# Antibody Fv design against a Paenibacillus gamma-glutamylcyclotransferase family protein

Target sequence: MHNVFVYGTLRKGEGNHGLIADAACLAMTASIKGVLIDTGLGYPGLLEGEGEVAGELYVVSDRHLERLDELEEYFGEGDEENEYDRVEVEVRTDGGSTRAWAYYYKKAGYGDAAAGSYPSFPDWKAYRMRG

Starting Fv, with heavy chain (HC) and light chain (LC) each numbered sequentially: VH: QVQLQQSGPGLVKPSGTLSLTCAVSGASILDSAYWSWVRQSPGRGLEWIGGIIVLIATDYSPSLKSRVTMSVDQPKNQFSLHLTSVTAADTAVYYCARRNGDDDYWGQGTLVTVSS VL: DIQLTQSPSSLSVSVGDRVTITCRASQAIFNFLAWYQQKPGKAPKLLLYAASNLASGVPSRFSGSGSGTDFTLTISSLQPEDFATYYCQHEKKPIFFGGGTKVEIK

Folding the sequences together gives this model.
């Protein structure tokens, strides 16, 4: 079993949530350090940064994790073909902190988005409702 | 209103470099969007060349990766395509495009002919 | 690389007809599929994204369905301005387009 933090299209009520709908939810309100960017293609990217990213925490099976890796195009640690990297991070909840997998958008060579000039935001659901 | 205006030569010699520029008005090149180049020919249909999330990521078509470069000029609010070592197979109409979720905007298209 | 196969390659139809175009992906792409319309001499125009969401300003006679590998674009009652070529496109990188479906007057 694996803890997974989700922040985008996998969140409850989002288009890809069905992939983990049968998994146990540990926290409906959780956060990690970082920022979100809009890819322009209908889904967000998670980057390192000083912000706080809103999301949800689930306990998933090995089978779920394989399906999530397919969705995120993660082929293994250090693979040049990765669109997202799967990284273990500290997740904050009302019950404290725990470790979980999160999918980080493959970094550009420009440093974190909080230091750059690209627009970022903390919450995919709020961002989608903005307009 | 967002507009994408293409410029660049329509005739390129074999083994030369194809260079096109897309000037953006009505939006910033730094706005959340996917900026891309797409080409179209009778034999291959629509073909994605590459795309940029500015300052975040640049991706190229695997078939063109060794010959293609895209760049952004933030002060001029424009982005460009360079394709090297061109052959007759690179003759096509080239488009720049902006995609932002449920909206898209396209340049007018530039026919580029590779001929001696 | 994910290949997209559209069928049919062309249709000969009349105004008012229901039109169905299919797109099949060589491997699962979840709902990451867009549809584009292109008229002769013009750039493509986004119709649908995320398989079923209408793009801005697109008439409700256009609809999309599917997830995984099999996707469908439907025009419920074809209008004169709908004669065009239609392309599917998966939205994950590397991006690929289908081969197109030309919808022509019968």
């Amino acid at each position: 079993m694996h803890n997974v933090f989700v922040y985008g299209t996998l969140r409850k009520g989002e288009g890809n949530h069905g992939l983990i709908a049968d998994a146990a939810c540990l926290a409906m309100t959780a956060s990690i350090k970082g920022v979100l960017i809009d890819t322009g293609l209908g889904y967000p990217g998670l980057l390192e940064g000083e912000g706080e990213v809103a999301g949800e925490l689930y306990v998933v099976s090995d089978r779920h994790l394989e399906r999530l890796d397919e969705l995120e195009e993660y082929f293994g640690e250090g693979d040049e073909e990765n669109e997202y990297d799967r990284v273990e991070v500290e997740v904050r909840t009302d019950g404290g902190s725990t470790r979980a997998w999160a999918y980080y958008y493959k970094k550009a060579g420009y440093g974190d988005a909080a230091a750059g000039s690209y627009p970022s935001f903390p919450d995919w659901k709020a961002y989608r409702m903005r307009g | 209103q967002v507009q994408l205006q293409q410029s660049g030569p329509g005739l390129v010699k074999p083994s030369g470099t194809l260079s096109l520029t897309c000037a953006v008005s009505g939006a910033s090149i730094l706005d959340s969007a996917y900026w891309s180049w797409v080409r179209q020919s009778p034999g291959r249909g629509l073909e994605w060349i590459g795309g940029i999330i500015v300052l975040i990521a640049t991706d190229y078509s695997p078939s063109l990766k060794s010959r293609v470069t895209m760049s952004v000029d933030q002060p001029k609010n424009q982005f460009s395509l360079h394709l090297t070592s061109v052959t007759a197979a690179d003759t096509a109409v080239y488009y720049c495009a902006r995609r932002n979720g449920d909206d898209d905007y396209w340049g007018q298209g530039t026919l580029v002919t590779v001929s001696s | 690389d994910i290949q997209l196969t559209q069928s049919p390659s062309s249709l000969s139809v009349s105004v008012g007809d229901r039109v169905t175009i299919t797109c099949r992906a060589s491997q699962a792409i979840f709902n990451f599929l867009a549809w584009y319309q292109q008229k002769p001499g013009k750039a493509p125009k986004l119709l649908l994204y995320a398989a079923s969401n209408l793009a801005s300003g697109v008439p409700s006679r256009f609809s999309g369905s599917g997830s995984g590998t099999d996707f469908t674009l439907t025009i419920s009652s074809l209008q004169p301005e709908d004669f065009a070529t239609y392309y599917c496109q998966h939205e994950k990188k590397p991006i690929f387009f289908g081969g197109g479906t030309k919808v022509e007057i019968k």

All structures and binding effects described here are computed predictions, not laboratory measurements.

## HC Arg99 to Trp

The HC Arg99 to Trp variant's predicted affinity for the target drops sharply. In the starting design, this CDR-H3 arginine only grazes Gly40 and Leu41 in a target loop. With tryptophan, the model finds no reliable way to seat the antibody, so there are no new contacts to interpret. A rigid double ring may not fit where a slender, flexible side chain does. The starting design remains the baseline.

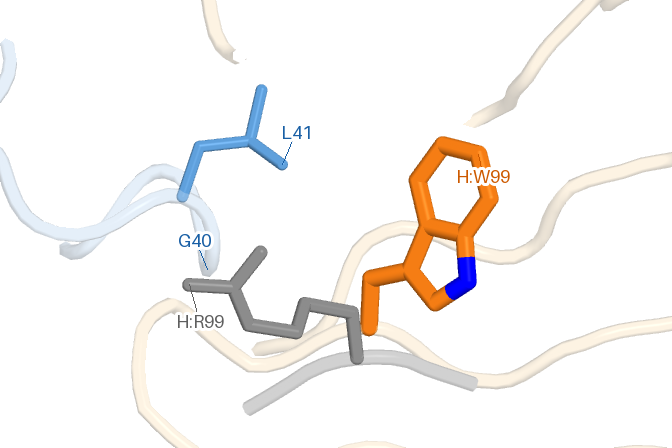
HC Arg99 to Trp near target Gly40 and Leu41, with the variant overlaid on the earlier pose (old side chain gray, new one orange, target residues blue). Throughout, dashed lines are the polar contacts of just the one model drawn; the text counts only contacts that most of the models share.

## HC Ala33 to Gly

Introduce HC Ala33 to Gly and what you get is an improvement in predicted binding. The alanine, in CDR-H1, makes only glancing contact with target Thr39, Gly40 and Tyr118. Glycine forms a hydrogen bond from its backbone to target Tyr118, while neighboring HC Ser32 stops packing against target Asp38.

Removing the methyl group probably gives the backbone the room or freedom to reach the tyrosine. This variant becomes the baseline.

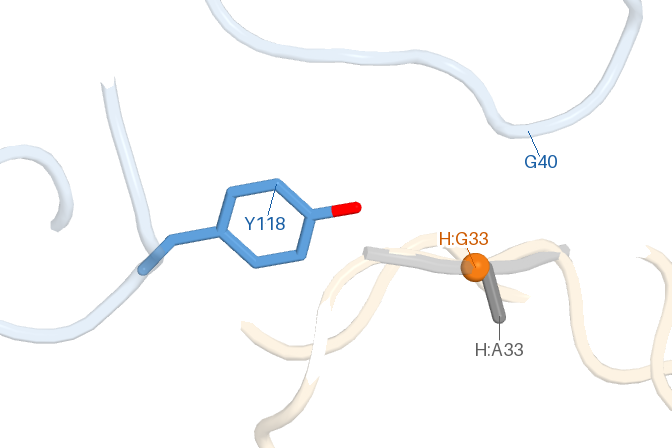
HC Ala33 to Gly, shown with target Gly40 and Tyr118.

## HC Ile56 to Pro

Built from the baseline, the HC Ile56 to Pro variant is predicted to be the weaker binder. The isoleucine, in CDR-H2, rests against target Tyr105 and Tyr118, whereas proline only brushes target Gly109 and Tyr118.

The surrounding contacts rearrange. HC Val54 now packs against target Ile37 and Tyr118, and the HC Leu55 backbone hydrogen-bonds to that tyrosine, but HC Gly33 and Ile53 both lose their hold on it. Proline's short, constrained ring seems a poor substitute for a branched hydrocarbon that reaches both tyrosines. Ile56 stays.

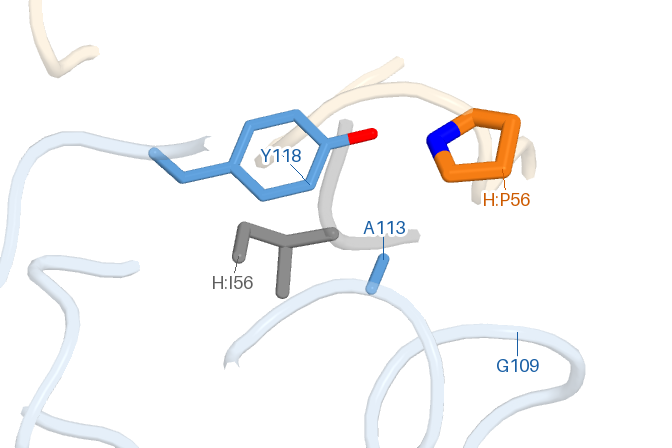
HC Ile56 to Pro with target Gly109, Ala113 and Tyr118, the earlier binder overlaid on the new pose.

## HC Tyr34 to Ser

Per the model, binding after HC Tyr34 to Ser moves downward relative to the baseline. This CDR-H1 tyrosine lies against target Gly40 and Leu41, while serine scarcely reaches target Thr39 and Gly40.

HC Ser32 and Gly33 gain hydrogen bonds to the backbone of target Asp38, and HC Arg99 settles against target Gly40. However, HC Gly33 and Ile53 lose their contacts with target Tyr118, and HC Gly101 loses its backbone hydrogen bond with target Gly40. The broad ring likely covers this loop in a way that a small polar group cannot. Tyr34 is retained.

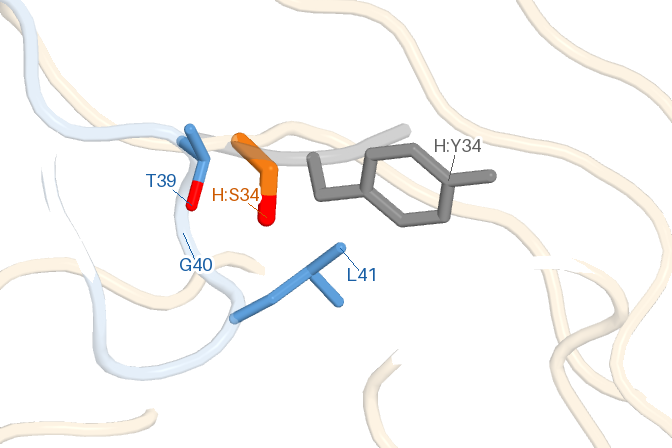
HC Tyr34 to Ser beside target Thr39, Gly40 and Leu41.

## LC Lys92 to Asp

The LC Lys92 to Asp variant's computed affinity falls steeply. The CDR-L3 lysine packs against target Tyr43 and Glu83, forms a salt bridge with that glutamate, and hydrogen-bonds to the backbone of target Leu71.

Aspartate makes a hydrogen bond to target Tyr43, but it puts a negative charge close to target Glu73 and Glu83. Trading attraction for repulsion at this acidic patch is the likely cause of the loss. The baseline keeps its lysine.

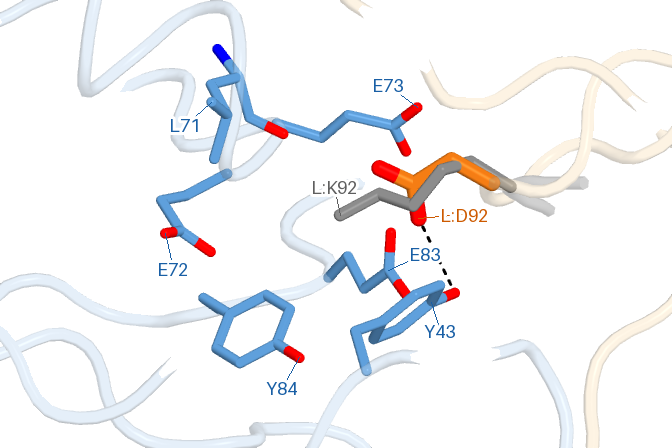
LC Lys92 to Asp among target Tyr43, Leu71, Glu72, Glu73, Glu83 and Tyr84.

## HC Gly33 to Pro

Introduce HC Gly33 to Pro and the predicted result is a decline in binding. Glycine's backbone hydrogen bond to target Tyr118 disappears, leaving proline in light contact with target Gly40 and Tyr118. HC Ile56 gains a backbone hydrogen bond with target Gly109 and packing against target Ala114, apparently too little to compensate.

Like the original alanine, proline adds bulk and restricts the backbone, which may keep the hydrogen bond from forming. Gly33 stays.

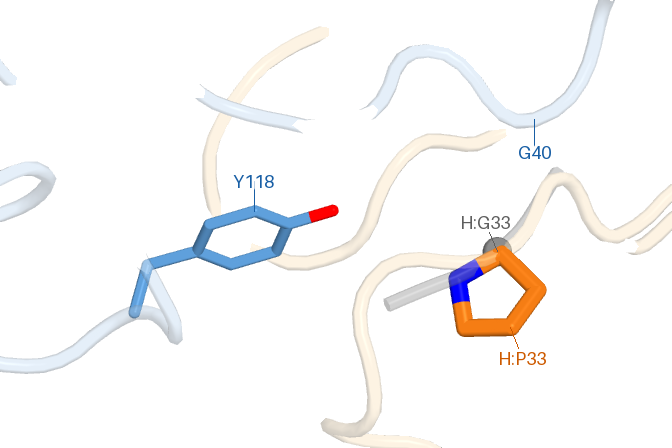
HC Gly33 to Pro, with target Gly40 and Tyr118.

## HC Ile56 to Phe

The HC Ile56 to Phe variant, made from the baseline, is expected to bind more weakly. Where isoleucine contacts target Tyr105 and Tyr118, phenylalanine lies against target Gly109 and Tyr118. HC Ile53 also comes away from target Tyr118.

Both proline and phenylalanine give up the contact with target Tyr105 and disturb HC Ile53. This suggests that the site selects for shape, and that being hydrophobic is not enough. The edit is dropped.

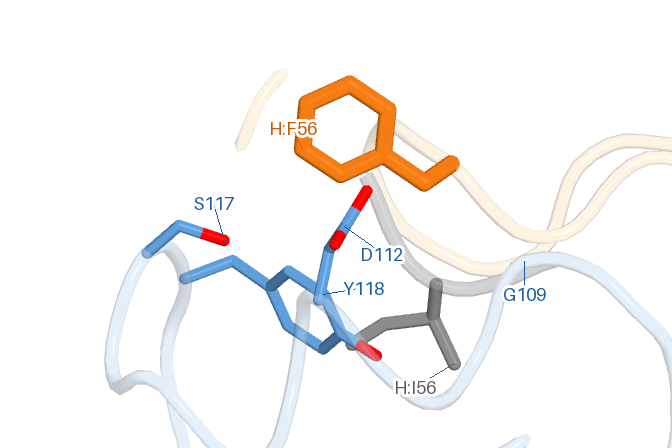
HC Ile56 to Phe with target Gly109, Asp112, Ser117 and Tyr118, the earlier binder overlaid on the new pose.

## HC Asn100 to Leu

According to the model, HC Asn100 to Leu moves binding upward from the baseline. The CDR-H3 asparagine sits at the fringe of target Asp38 and Gly40. Leucine is just as loosely engaged with them and also skims target Tyr127, in a helix.

These faint contacts do not explain the gain. A nonpolar side chain may be easier to bury partially than an amide with no partner, but that is conjecture. Leu100 is carried into the new baseline.

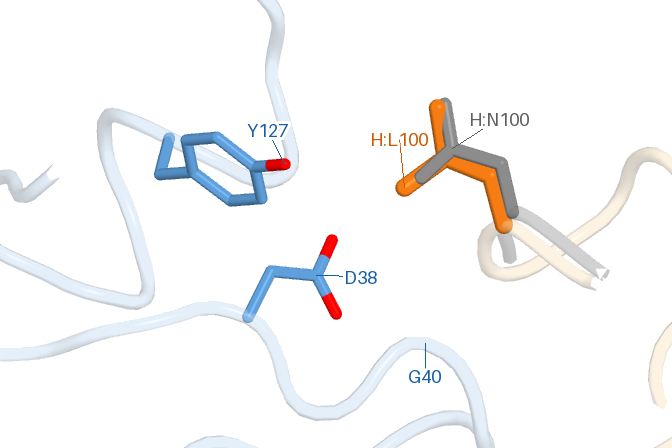
HC Asn100 to Leu near target Asp38, Gly40 and Tyr127.

## HC Arg99 to Asn

The HC Arg99 to Asn variant's modelled affinity decreases. In the current baseline, the arginine packs against target Leu41, while asparagine makes only marginal contact with target Gly40. HC Leu100 gains a backbone hydrogen bond with target Gly40, and the LC Glu91 backbone loses its hydrogen bond to target Tyr43.

Arginine's long hydrocarbon stem probably supplies packing that the shorter asparagine cannot. Given the tryptophan result, size alone does not appear to replace it either. Arg99 stays.

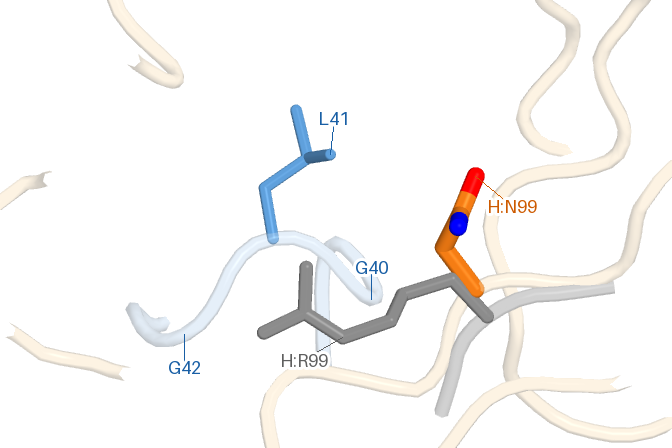
HC Arg99 to Asn alongside target Gly40, Leu41 and Gly42.

## HC Asp59 to Tyr

Introduce HC Asp59 to Tyr and predicted binding improves. The CDR-H2 aspartate has no stable contact with the target, whereas tyrosine hydrogen-bonds to target Tyr105, on a strand.

Other contacts form as well: HC Ser32 packs against target Tyr118, HC Leu55 against target Ala114, and HC Ile56 makes a backbone hydrogen bond with target Ala108. The bond from the LC Glu91 backbone to target Tyr43 is lost. The longer side chain plausibly spans a gap that aspartate cannot and helps seat CDR-H2. This variant is the new baseline.

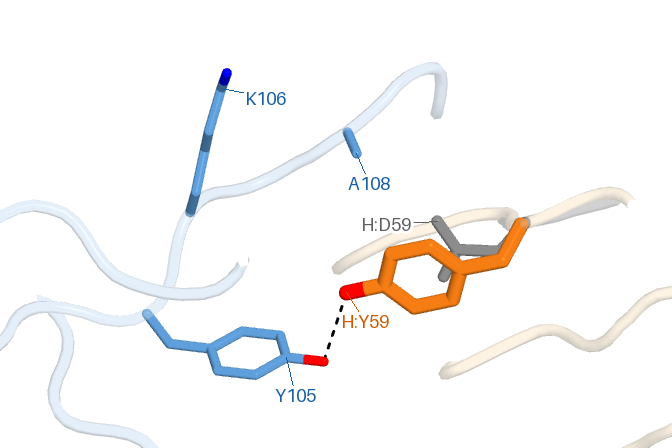
HC Asp59 to Tyr, shown with target Tyr105, Lys106 and Ala108.

## LC Phe32 to Ile

Built on that baseline, the LC Phe32 to Ile variant is the weaker binder in the prediction. The CDR-L1 phenylalanine packs against target Tyr43 and the helical Leu71. Isoleucine keeps only a slight touch on target Leu71.

LC Lys92 also stops packing against target Tyr43, and HC Ala57 and Thr58 lose their contacts with target Ala108. The flat ring seems to bridge the target's loop and helix, and removing it may shift the whole Fv. Phe32 is kept.

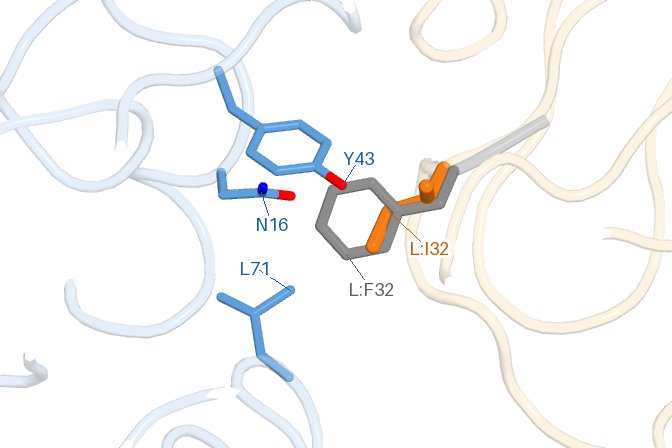
LC Phe32 to Ile near target Asn16, Tyr43 and Leu71.

## HC Tyr59 to Arg

Per the model, binding after HC Tyr59 to Arg moves neither up nor down to any clear degree. Arginine preserves the hydrogen bond to target Tyr105 and adds another to the backbone of target Lys106, with no evident benefit.

Since both tyrosine and arginine do better than aspartate would suggest for this position, what matters is probably reach and the ability to hydrogen-bond, with no need for an aromatic ring. The baseline retains Tyr59.

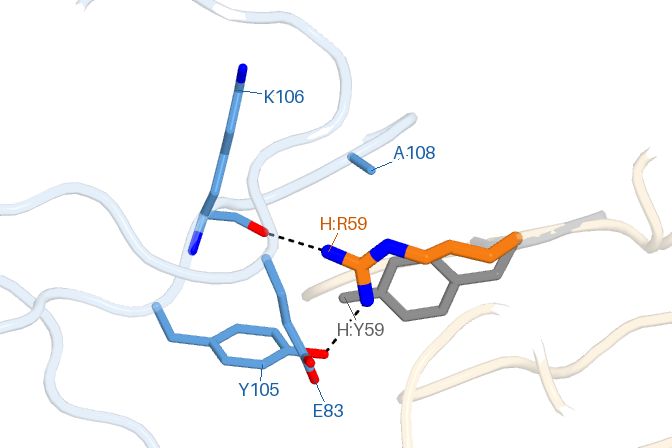
HC Tyr59 to Arg with target Glu83, Tyr105, Lys106 and Ala108.

## HC Gly33 to Ala

The HC Gly33 to Ala variant, which restores the starting residue, has lower predicted affinity than the baseline. The backbone hydrogen bond to target Tyr118 gives way to weak contact with target Thr39 and Tyr118.

HC Ile56 gains packing against target Ala108, but both it and HC Thr58 lose their backbone hydrogen bonds with that residue. LC Lys92 loses its salt bridge to target Glu83. Even a methyl group here appears to unsettle the wider interface, in keeping with the earlier alanine and proline results. Gly33 stays.

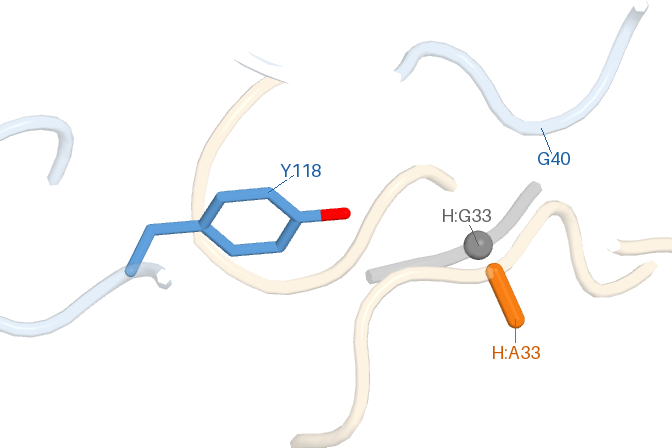
HC Gly33 to Ala beside target Gly40 and Tyr118.

## HC Thr58 to Arg

Introduce HC Thr58 to Arg and there is essentially no shift in predicted binding. Both residues make the same backbone hydrogen bond from CDR-H2 to target Ala108, and arginine also leans against target Tyr110.

The position seems to work mainly through its main chain, which would explain why so different a side chain matters so little. The baseline keeps Thr58.

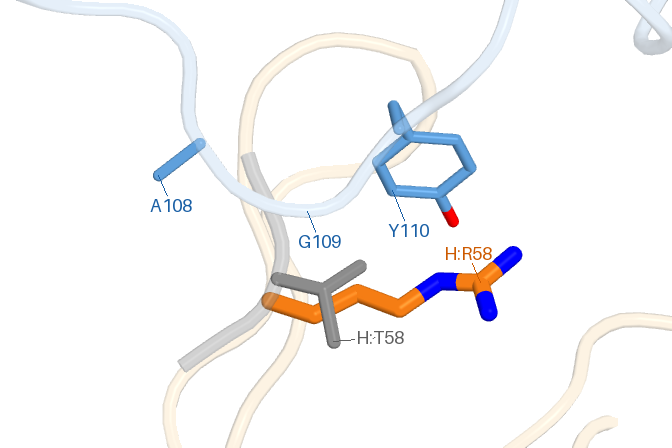
HC Thr58 to Arg near target Ala108, Gly109 and Tyr110.

## HC Arg99 to Val

Derived from the baseline, the HC Arg99 to Val variant is computed to be the weaker binder. Arginine's packing against target Leu41 is lost, and valine only just reaches target Gly40.

Polar asparagine and nonpolar valine both fall short of the leucine, while bulky tryptophan yields no dependable pose. Together they suggest a need for a long, slender side chain, though they do not separate the role of shape from that of charge. Arg99 is retained.

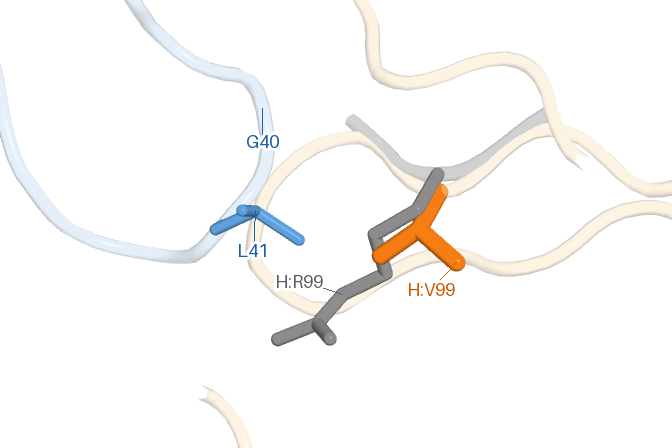
HC Arg99 to Val, with target Gly40 and Leu41.

## The resulting design

The best design carries HC Ala33 to Gly, HC Asp59 to Tyr and HC Asn100 to Leu, with the LC unchanged. It is predicted to bind far better than the starting Fv, and its interface is modelled with confidence.

Final sequence: VH: QVQLQQSGPGLVKPSGTLSLTCAVSGASILDSGYWSWVRQSPGRGLEWIGGIIVLIATYYSPSLKSRVTMSVDQPKNQFSLHLTSVTAADTAVYYCARRLGDDDYWGQGTLVTVSS VL: DIQLTQSPSSLSVSVGDRVTITCRASQAIFNFLAWYQQKPGKAPKLLLYAASNLASGVPSRFSGSGSGTDFTLTISSLQPEDFATYYCQHEKKPIFFGGGTKVEIK

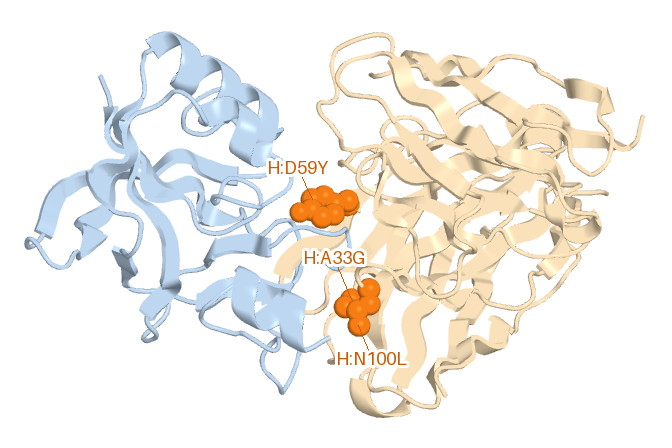
The final complex, with the target in pale blue, the binder in pale orange and side chains that differ from the start as orange spheres.

## What the predictions favor

Around target Tyr105 and Tyr118, the predictions favor glycine at HC 33, branched hydrophobic packing from HC Ile53 and Ile56, and a long hydrogen-bonding residue such as tyrosine or arginine at HC 59. HC Ile56 and Thr58 hold target Ala108 through their backbones, and HC 58 tolerates arginine.

At target Gly40 and Leu41, they favor the ring of HC Tyr34 and the long stem of HC Arg99, alongside a backbone hydrogen bond from HC Gly101. Leucine is preferred to asparagine at HC 100, for reasons that remain unclear.

On the LC, an aromatic ring at position 32 suits target Tyr43 and Leu71, while the untested LC Phe30 covers target Leu19, Arg67, Glu70 and Leu71. The acidic patch at target Glu73 and Glu83 favors positive charge, supplied by LC Lys92 and Lys93.

The edits with the largest predicted penalties are an acid at LC 92 and tryptophan at HC 99. The predictions also argue against adding a side chain at HC 33, placing proline or phenylalanine at HC 56, and shrinking HC Tyr34, HC Arg99 or LC Phe32.